# Nanobody design against a family 2 glycosyltransferase

The target is a glycosyltransferase family 2 protein from Blastocatellia.

Target sequence: MDEDARVQMLHGDLLHYSVHGAAHHHRMIGERYAPLAARQMFERGRRTSPLQIALAGPAAWARSFLLKGGFRDGLAGFSIASFAAHHAFLKHLLLWERQQKKESEVRSQKSE

Starting nanobody, numbered sequentially along the chain: EVQLVESGGGLVQAGGSLRLSCVASGIILKDDLLAWYRQPPGNERDWVATIDDEVTYYADSVKGRFTVSRDNAKNTLYLQMNSLEPEDTATYYCWDFDRGIWGQGTLVTVSS

Predicted complex (target, then binder):
């Protein structure tokens, strides 16, 4: 590891380590962030649709990479935007699954 | 200049409380997924807490003792730390998931 990157000037630009934790961030999105966000969205009555699912990822990617300047950071910026896209897509997909499960339970006999 | 600046660290006795602040400049924190990490002396940086919109997440070791929050009007992320233990001694960093940037850190020392 580059010690200069760890020490960083006291000016606060520490972007180098975001790519470093890719496996960690992937696990956090899949195991904690998306499922809990979808559950809370569902409990508050928020709904999603196939169009919103399709657009959530691209919109989050563009927000991170283009609007928030991720393009300035090369692979790290691209990777961060891609994680943001994955998170947005997955939480909408999981919200949709909760909506479909609820409607199925209302309309049919429950098993188990 | 884009940066995140942590403050509020210091020396505190076990059982005490501290509130950490992370103030952003050059960017707006609203709608970003934000997190606190900590690096104990001689160890790797560990995840502490995350806030995504209204949903909060905590590492098991800090649940019930730490509270993450944000004040969008002040562009500031907070970590309220109660019932501090010596093992909470670390440098605490804020992190913006959407932008992939870290702050410079604030040292928290919890004495017996």
């Amino acid at each position: 590891m580059d010690e200069d990157a760890r020490v960083q000037m006291l000016h606060g630009d520490l972007l180098h380590y975001s790519v470093h934790g890719a496996a960690h961030h992937h696990r956090m999105i899949g195991e904690r962030y998306a499922p809990l966000a979808a559950r809370q969205m569902f409990e508050r009555g928020r709904r999603t649709s196939p169009l919103q699912i399709a657009l959530a990822g691209p919109a989050a990617w563009a927000r991170s990479f283009l609007l928030k300047g991720g393009f300035r950071d090369g692979l790290a910026g691209f990777s961060i935007a891609s994680f943001a896209a994955h998170h947005a897509f997955l939480k909408h997909l999981l919200l949709w699954e909760r909506q479909q499960k609820k409607e199925s339970e209302v309309r049919s006999q429950k098993s188990e | 200049e884009v940066q995140l600046v942590e403050s509020g660290g210091g020396l505190v006795q076990a059982g005490g409380s501290l509130r950490l602040s992370c103030v952003a400049s050059g960017i707006i924190l609203k709608d970003d997924l934000l997190a606190w990490y900590r690096q104990p002396p001689g160890n790797e940086r560990d995840w502490v807490a995350t806030i995504d919109d209204e949903v909060t997440y905590y590492a098991d070791s800090v649940k019930g003792r730490f509270t993450v929050s944000r004040d969008n009007a002040k562009n500031t992320l907070y970590l309220q730390m109660n019932s501090l233990e010596p093992e909470d001694t670390a440098t605490y960093y804020c992190w913006d998931f959407d932008r992939g940037i870290w702050g410079q850190g604030t040292l928290v020392t919890v004495s017996s």

All structures and binding outcomes here are computed predictions, untested by experiment.

## CDR2 and the flanking loops

What does E54M/Y57K/R99K do to the starting nanobody? In CDR2, E54 forms a salt bridge with the target's R44, and Y57 lies against its R32, Y33 and L36. In CDR3, R99 sits by the target's like-charged K68. Predicted affinity falls sharply, and the starting design remains the baseline. No reliable pose emerges, perhaps because a salt bridge and an aromatic contact disappear together.

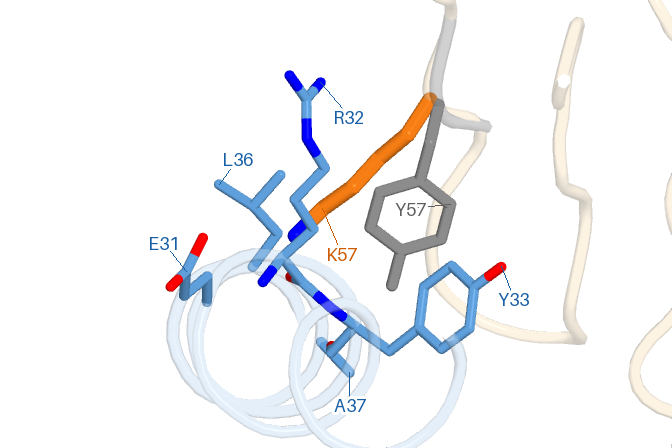
Y57K laid onto the earlier pose near target R32, Y33 and L36, with the old side chain gray, the new one orange and target residues blue. These views use one predicted model apiece and draw its polar contacts as dashes; some don't hold up in repeat predictions, and the text doesn't count them.

How does E54D/V55L/R99G compare? Besides changing E54 and R99, it replaces V55, which rests on the target's Q40. This variant ranks higher and becomes the baseline. The pose shifts: D54 pairs with the target's R44 and R46, L55 spreads over its A37, Q40, M41 and R44, and CDR1 gains backbone hydrogen bonds to its R63 and K68, though T50 and Y57 lose theirs to target Y33. G99 makes no lasting contact. Broader packing and relief of charge repulsion may both help, but no mutation is tested alone.

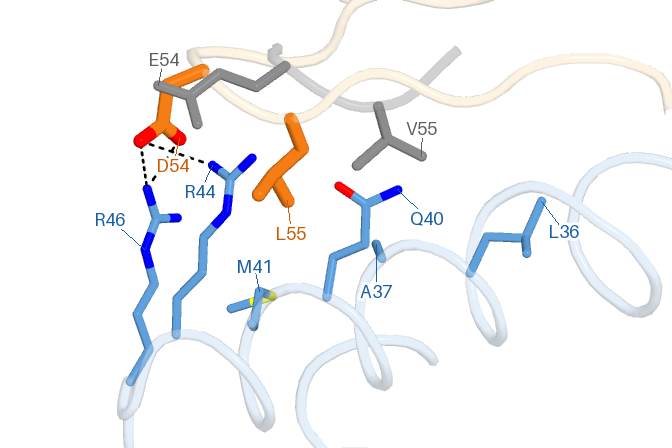
V55L and E54D with target A37, Q40, M41, R44 and R46.

What about I28T, at a CDR1 residue whose backbone hydrogen-bonds to the target's K68? Predicted affinity holds steady, and the baseline stays. Threonine keeps the bond, which probably depends little on the side chain.

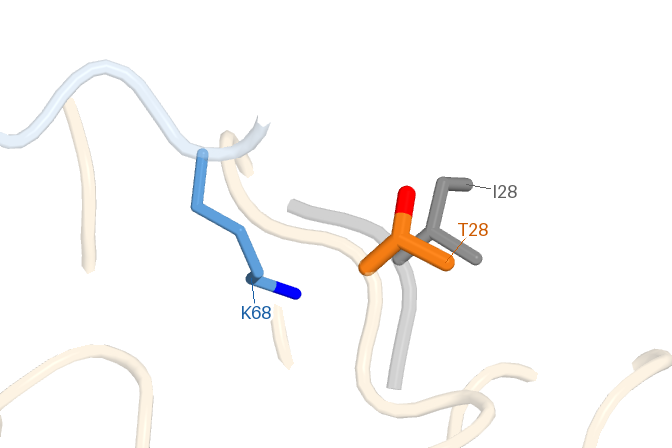
I28T beside target K68.

How does D31Q/T56K/Y57W fare? The backbones of D31 and T56 bond to the target's R63 and Q40, respectively, while Y57 now covers its L36, A37 and Q40. The variant is predicted to bind worse and is set aside. K56 keeps its bond and W57 still packs on the helix, but Q31 only grazes R63. Making the binder more positive near a basic surface may be the cost.

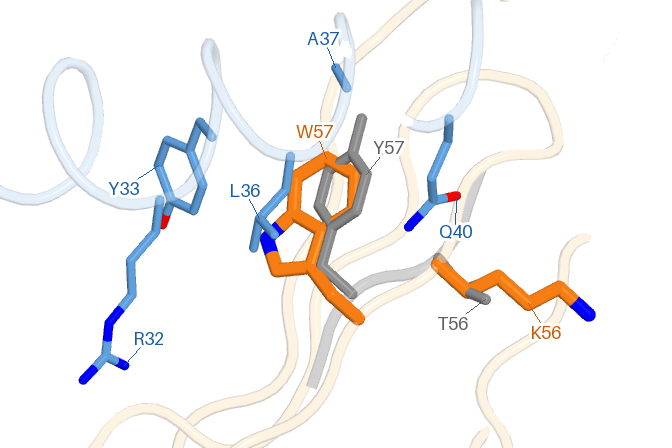
Y57W and T56K with target Y33, L36, A37 and Q40.

What follows from D32Y/L55K/T56Y? D32 in CDR1 forms salt bridges with the target's R63 and K68, L55 packs around its M41, and T56 bonds to its Q40. The design comes out far behind in the prediction, with no dependable pose. Plausibly, removing the acid and putting lysine near the target's R44 both hurt.

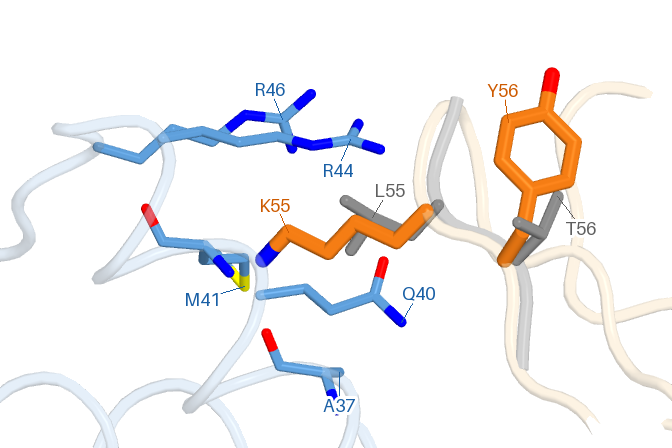
L55K and T56Y laid onto the earlier pose near target Q40, M41 and R44.

## Around target Y33, R46 and I80

What is the effect of T50V/D53E/G100E? In CDR2, T50 leans on the target's Y33 and D53 brushes its R46; in CDR3, G100 skims its H16 and I80. These mutations are expected to reduce affinity and are not kept. E53 gains a salt bridge to R46, and E100 bonds to target H25 and packs on I80. However, V50 hardly reaches Y33, and the backbone bonds from I28 and D98 vanish, losses that may outweigh the gains.

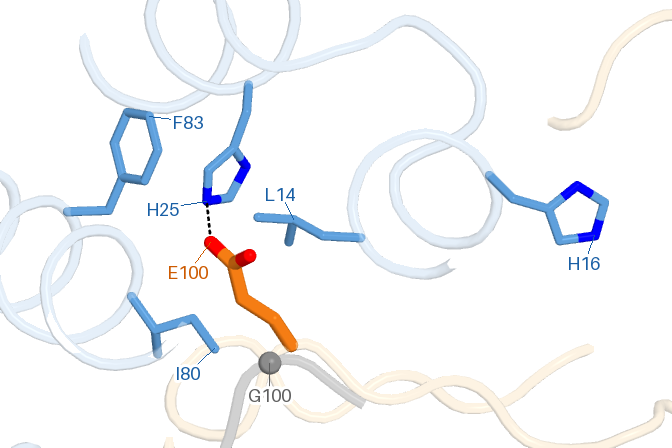
G100E among target H16, H25 and I80.

Where does D52K/D53T/Y57F land? D52 pairs with the target's K91, D53 lies at the edge of its R46, and Y57 covers its L36, A37 and Q40. The variant ranks far lower, and no trustworthy pose is found. Reversing the charge opposite K91 is the likeliest cause, though it is not isolated.

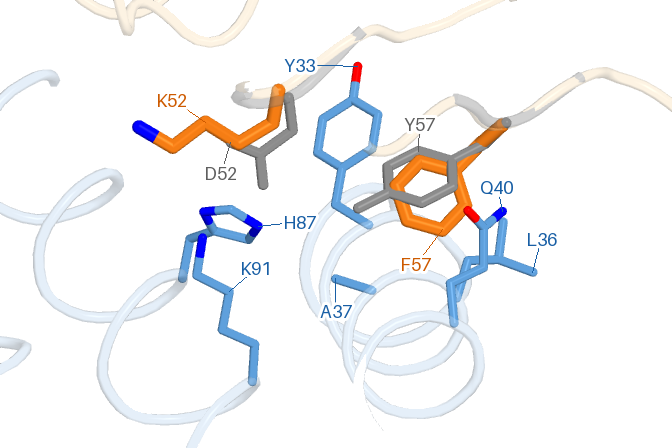
Y57F and D52K laid onto the earlier pose near target L36, Q40 and K91.

And D53I/Y57D/G100P? It replaces the tyrosine on the target's L36, A37 and Q40, along with the residues lightly touching its R46 and I80. Predicted affinity falls, so the baseline stands. In a shifted pose, D57 pairs with target R32, P100 packs on I80, I53 makes only glancing contacts, and CDR1's backbone bonds rearrange. The new salt bridge seemingly cannot replace the ring's packing.

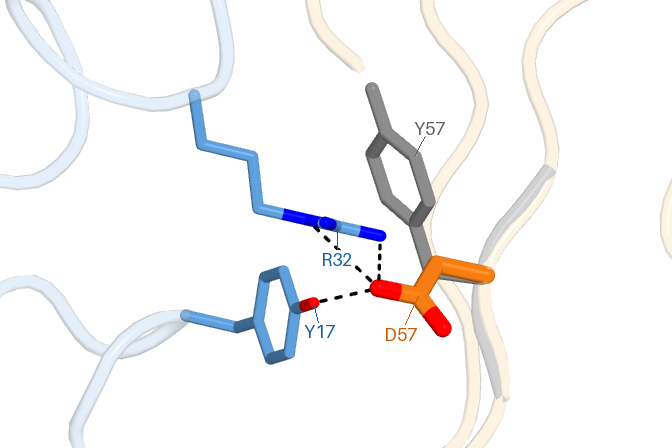
Y57D with target Y17 and R32, the old binder laid onto the new pose.

What does D53H do alone, given the aspartate's faint contact with the target's R46? The design ranks about level with the baseline, which is retained. H53 finds no steady partner, suggesting that this position contributes little.

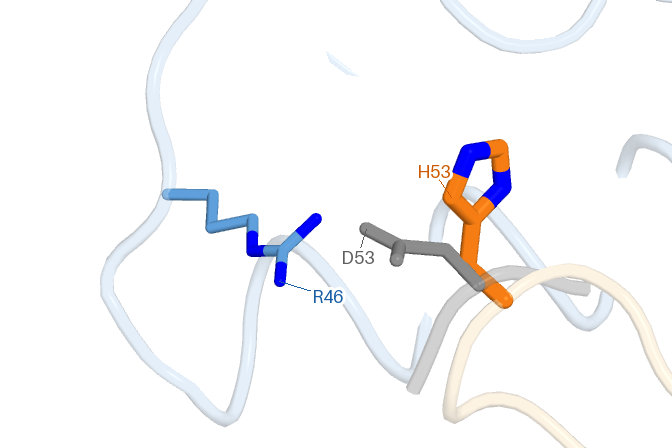
D53H near target R46.

## CDR3 and the neighboring contacts

How does the prediction respond to D32N/L55G/F97Y? D32 pairs with the target's R63 and K68, L55 covers the patch around its M41, and F97 in CDR3 nestles among its I29, F83, A84 and H87. The variant is predicted to bind much worse and has no convincing pose. Lost charge, lost packing or a hydroxyl in a largely nonpolar site could each be responsible.

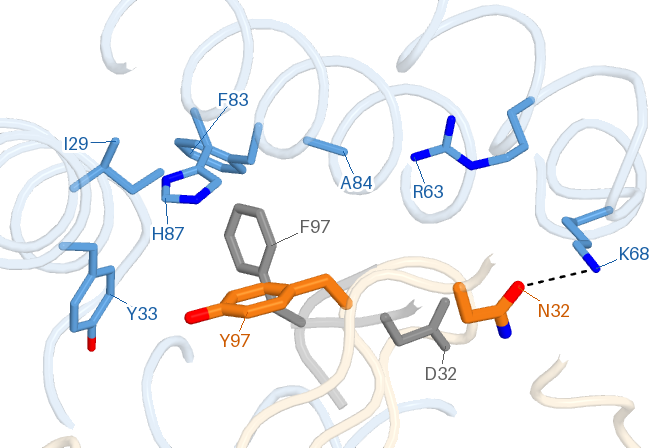
F97Y and D32N with target I29, F83, A84, H87, R63 and K68.

What comes of Y57W/W95E/D98P? Y57 lies on the helix bearing the target's L36, W95 packs against its H25 and Y33, and D98 pairs with its R63 and bonds to its S64. Predicted affinity is essentially unchanged, and the baseline stays. The pose moves, leaving E95 and P98 with only light contacts. W57 keeps the helix packing and bonds to the backbone of L36, while D52 bonds to target H87. These gains may offset the losses.

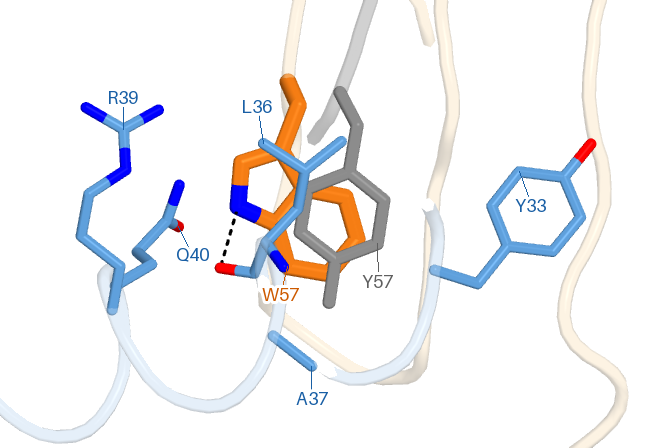
Y57W against target L36, A37 and Q40.

How does D54S/Y57H/D98Q rank? D54 forms salt bridges with the target's R44 and R46, D98 does so with its R63, and Y57 covers its L36, A37 and Q40. The variant comes out behind in the prediction and is dropped. S54 and Q98 make hydrogen bonds but no salt bridges, and H57 packs only on L36. Weaker charge pairing and reduced packing probably add up.

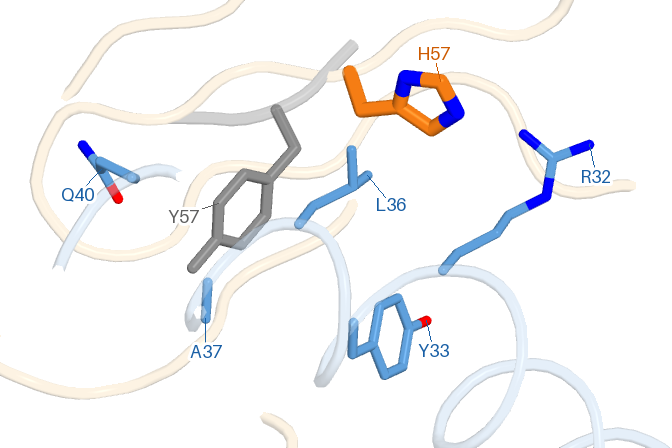
Y57H beside target L36, A37 and Q40.

## Target R46, R63 and the helix around L36

What happens with D53S, again at the fringe of the target's R46? The ranking hardly moves, and the baseline is kept. Like histidine, serine makes no lasting contact, which fits a tolerant position.

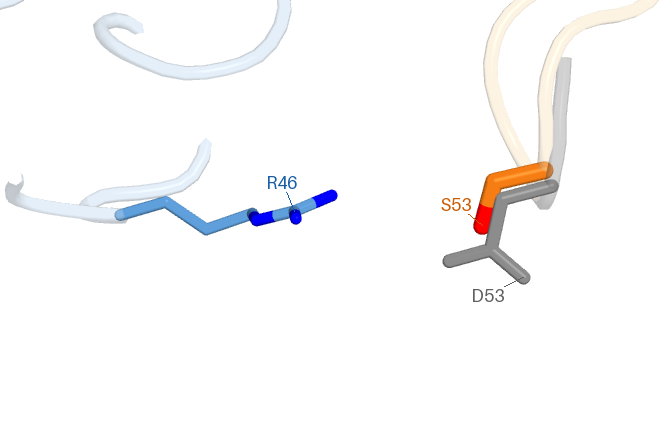
D53S near target R46.

What does Y57K do by itself, replacing the ring on the target's L36, A37 and Q40? Predicted affinity falls steeply. No reliable pose remains, so this mutation could have been enough to explain the first trial. Lysine lacks a flat packing surface and may be repelled by the target's nearby arginines.

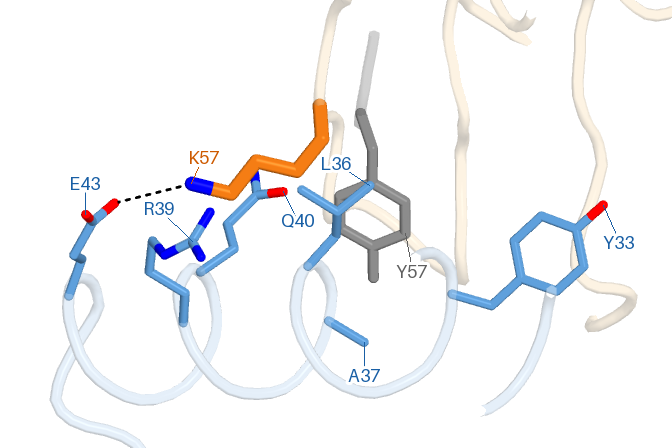
Y57K with target L36, A37, R39 and Q40.

How about D31E, where the binder's backbone bonds to the target's R63? The variant is predicted to bind about as well and is not adopted. E31 barely reaches R63, while the binder's E1 picks up a contact with target M9. The backbone bond appears dispensable, at least with the negative charge preserved.

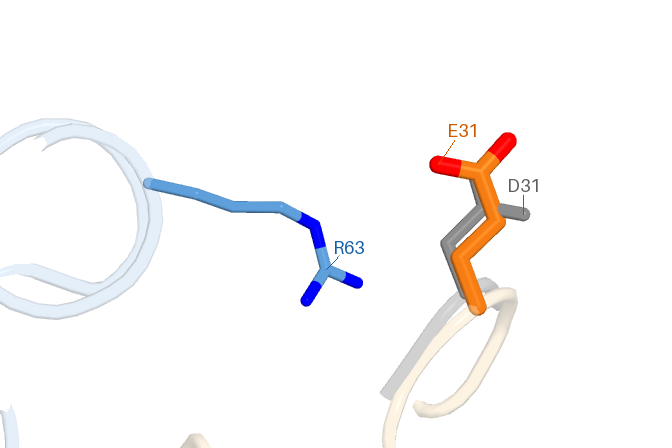
D31E beside target R63.

## CDR1 and the surface around target Y33

What does I28T/L29I/Y57F bring? I28 bonds through its backbone to the target's K68, L29 has no steady target contact, and Y57 covers its L36, A37 and Q40. The combination is expected to enhance affinity and becomes the baseline. All three positions keep their contact patterns, so the contacts do not explain the gain. Since I28T alone was neutral, L29I, Y57F or their combination with it is the likelier source.

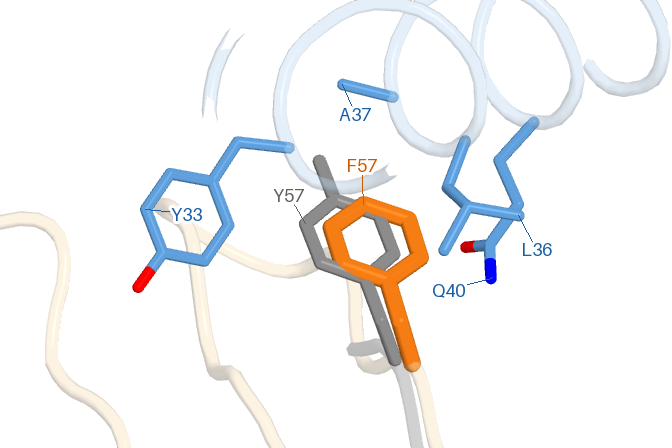
Y57F with target Y33, L36, A37 and Q40.

What does A35I change, at a CDR1 alanine that scarcely reaches the target's Y33? Predicted affinity rises, and the mutation joins the baseline. I35 packs against Y33, probably filling space that alanine leaves empty. In the framework, Y37 gains contact with target H20, while W47 loses touch with target L36.

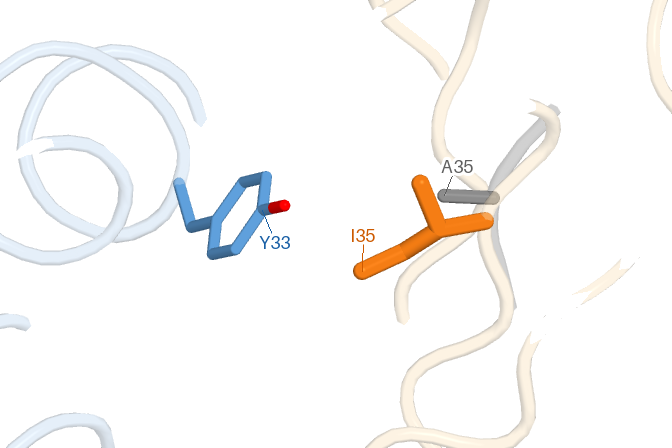
A35I against target Y33.

How does T28I/I35A/F57L fare? T28 bonds to the target's K68, I35 packs on its Y33, and F57 covers its L36, A37 and Q40. The design ranks lower and is discarded. I28 and A35 only brush their partners, and L57 no longer packs on Q40. Undoing A35I probably accounts for some of the drop.

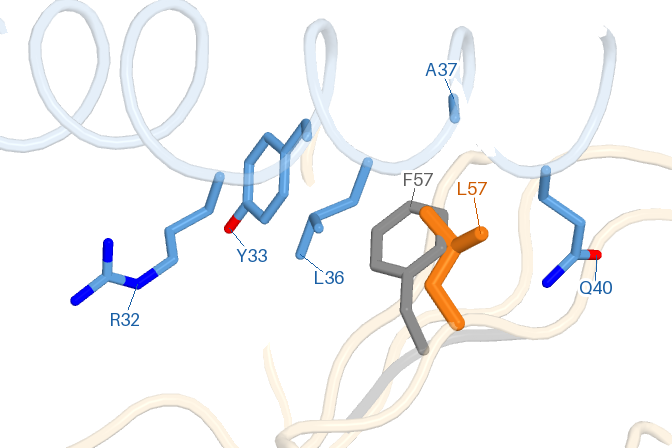
F57L with target L36, A37 and Q40.

What about D53V, now that D53 forms a salt bridge with the target's R46? The prediction is about even, and the baseline stays. V53 has no steady contact, and the backbone bond to target R63 passes from D31 to K30. Even as a salt bridge, position 53 seems to add little.

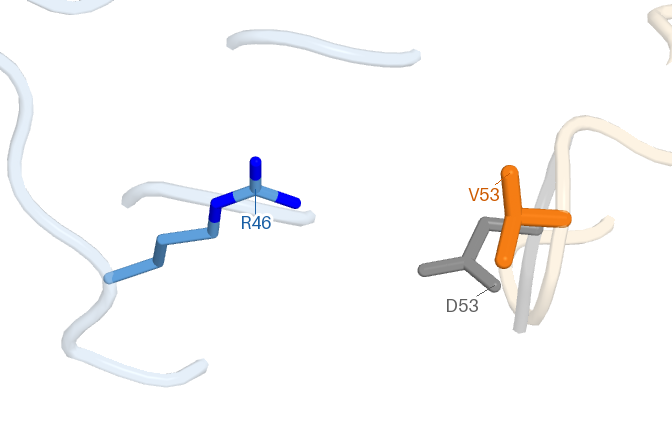
D53V near target R46.

## What the predictions favor

The best design carries I28T/L29I/A35I/E54D/V55L/Y57F/R99G. It ranks far higher than the start, with a confidently predicted interface.

Its sequence: EVQLVESGGGLVQAGGSLRLSCVASGITIKDDLLIWYRQPPGNERDWVATIDDDLTFYADSVKGRFTVSRDNAKNTLYLQMNSLEPEDTATYYCWDFDGGIWGQGTLVTVSS

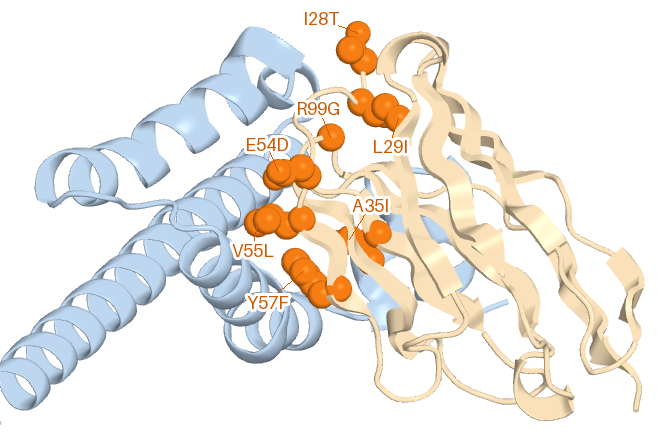
The final complex, with the target pale blue, the binder pale orange and side chains that differ from the start as orange spheres.

The predictions favor nonpolar packing on the target's helices: binder I35 against target Y33, L55 around M41, and an aromatic ring at 57, here phenylalanine, over L36, A37 and Q40. Binder F97 sits by target I29, F83 and A84, with the framework's Y37 and W47 extending the contact.

Around that packing, they favor acids facing basic residues: binder D32 opposite target R63 and K68, D52 opposite K91, and D54 opposite R44. Evidence for these comes only from combined mutations. Position 53 tolerates varied side chains, and position 31 accepts either acid.

The clearest thing to avoid is lysine at 57. More tentatively, the predictions disfavor nonaromatic or polar replacements there, shrinking 35 or 55, removing the acids at 32, 52 or 54, and placing positive charge beside the target's arginines and lysines.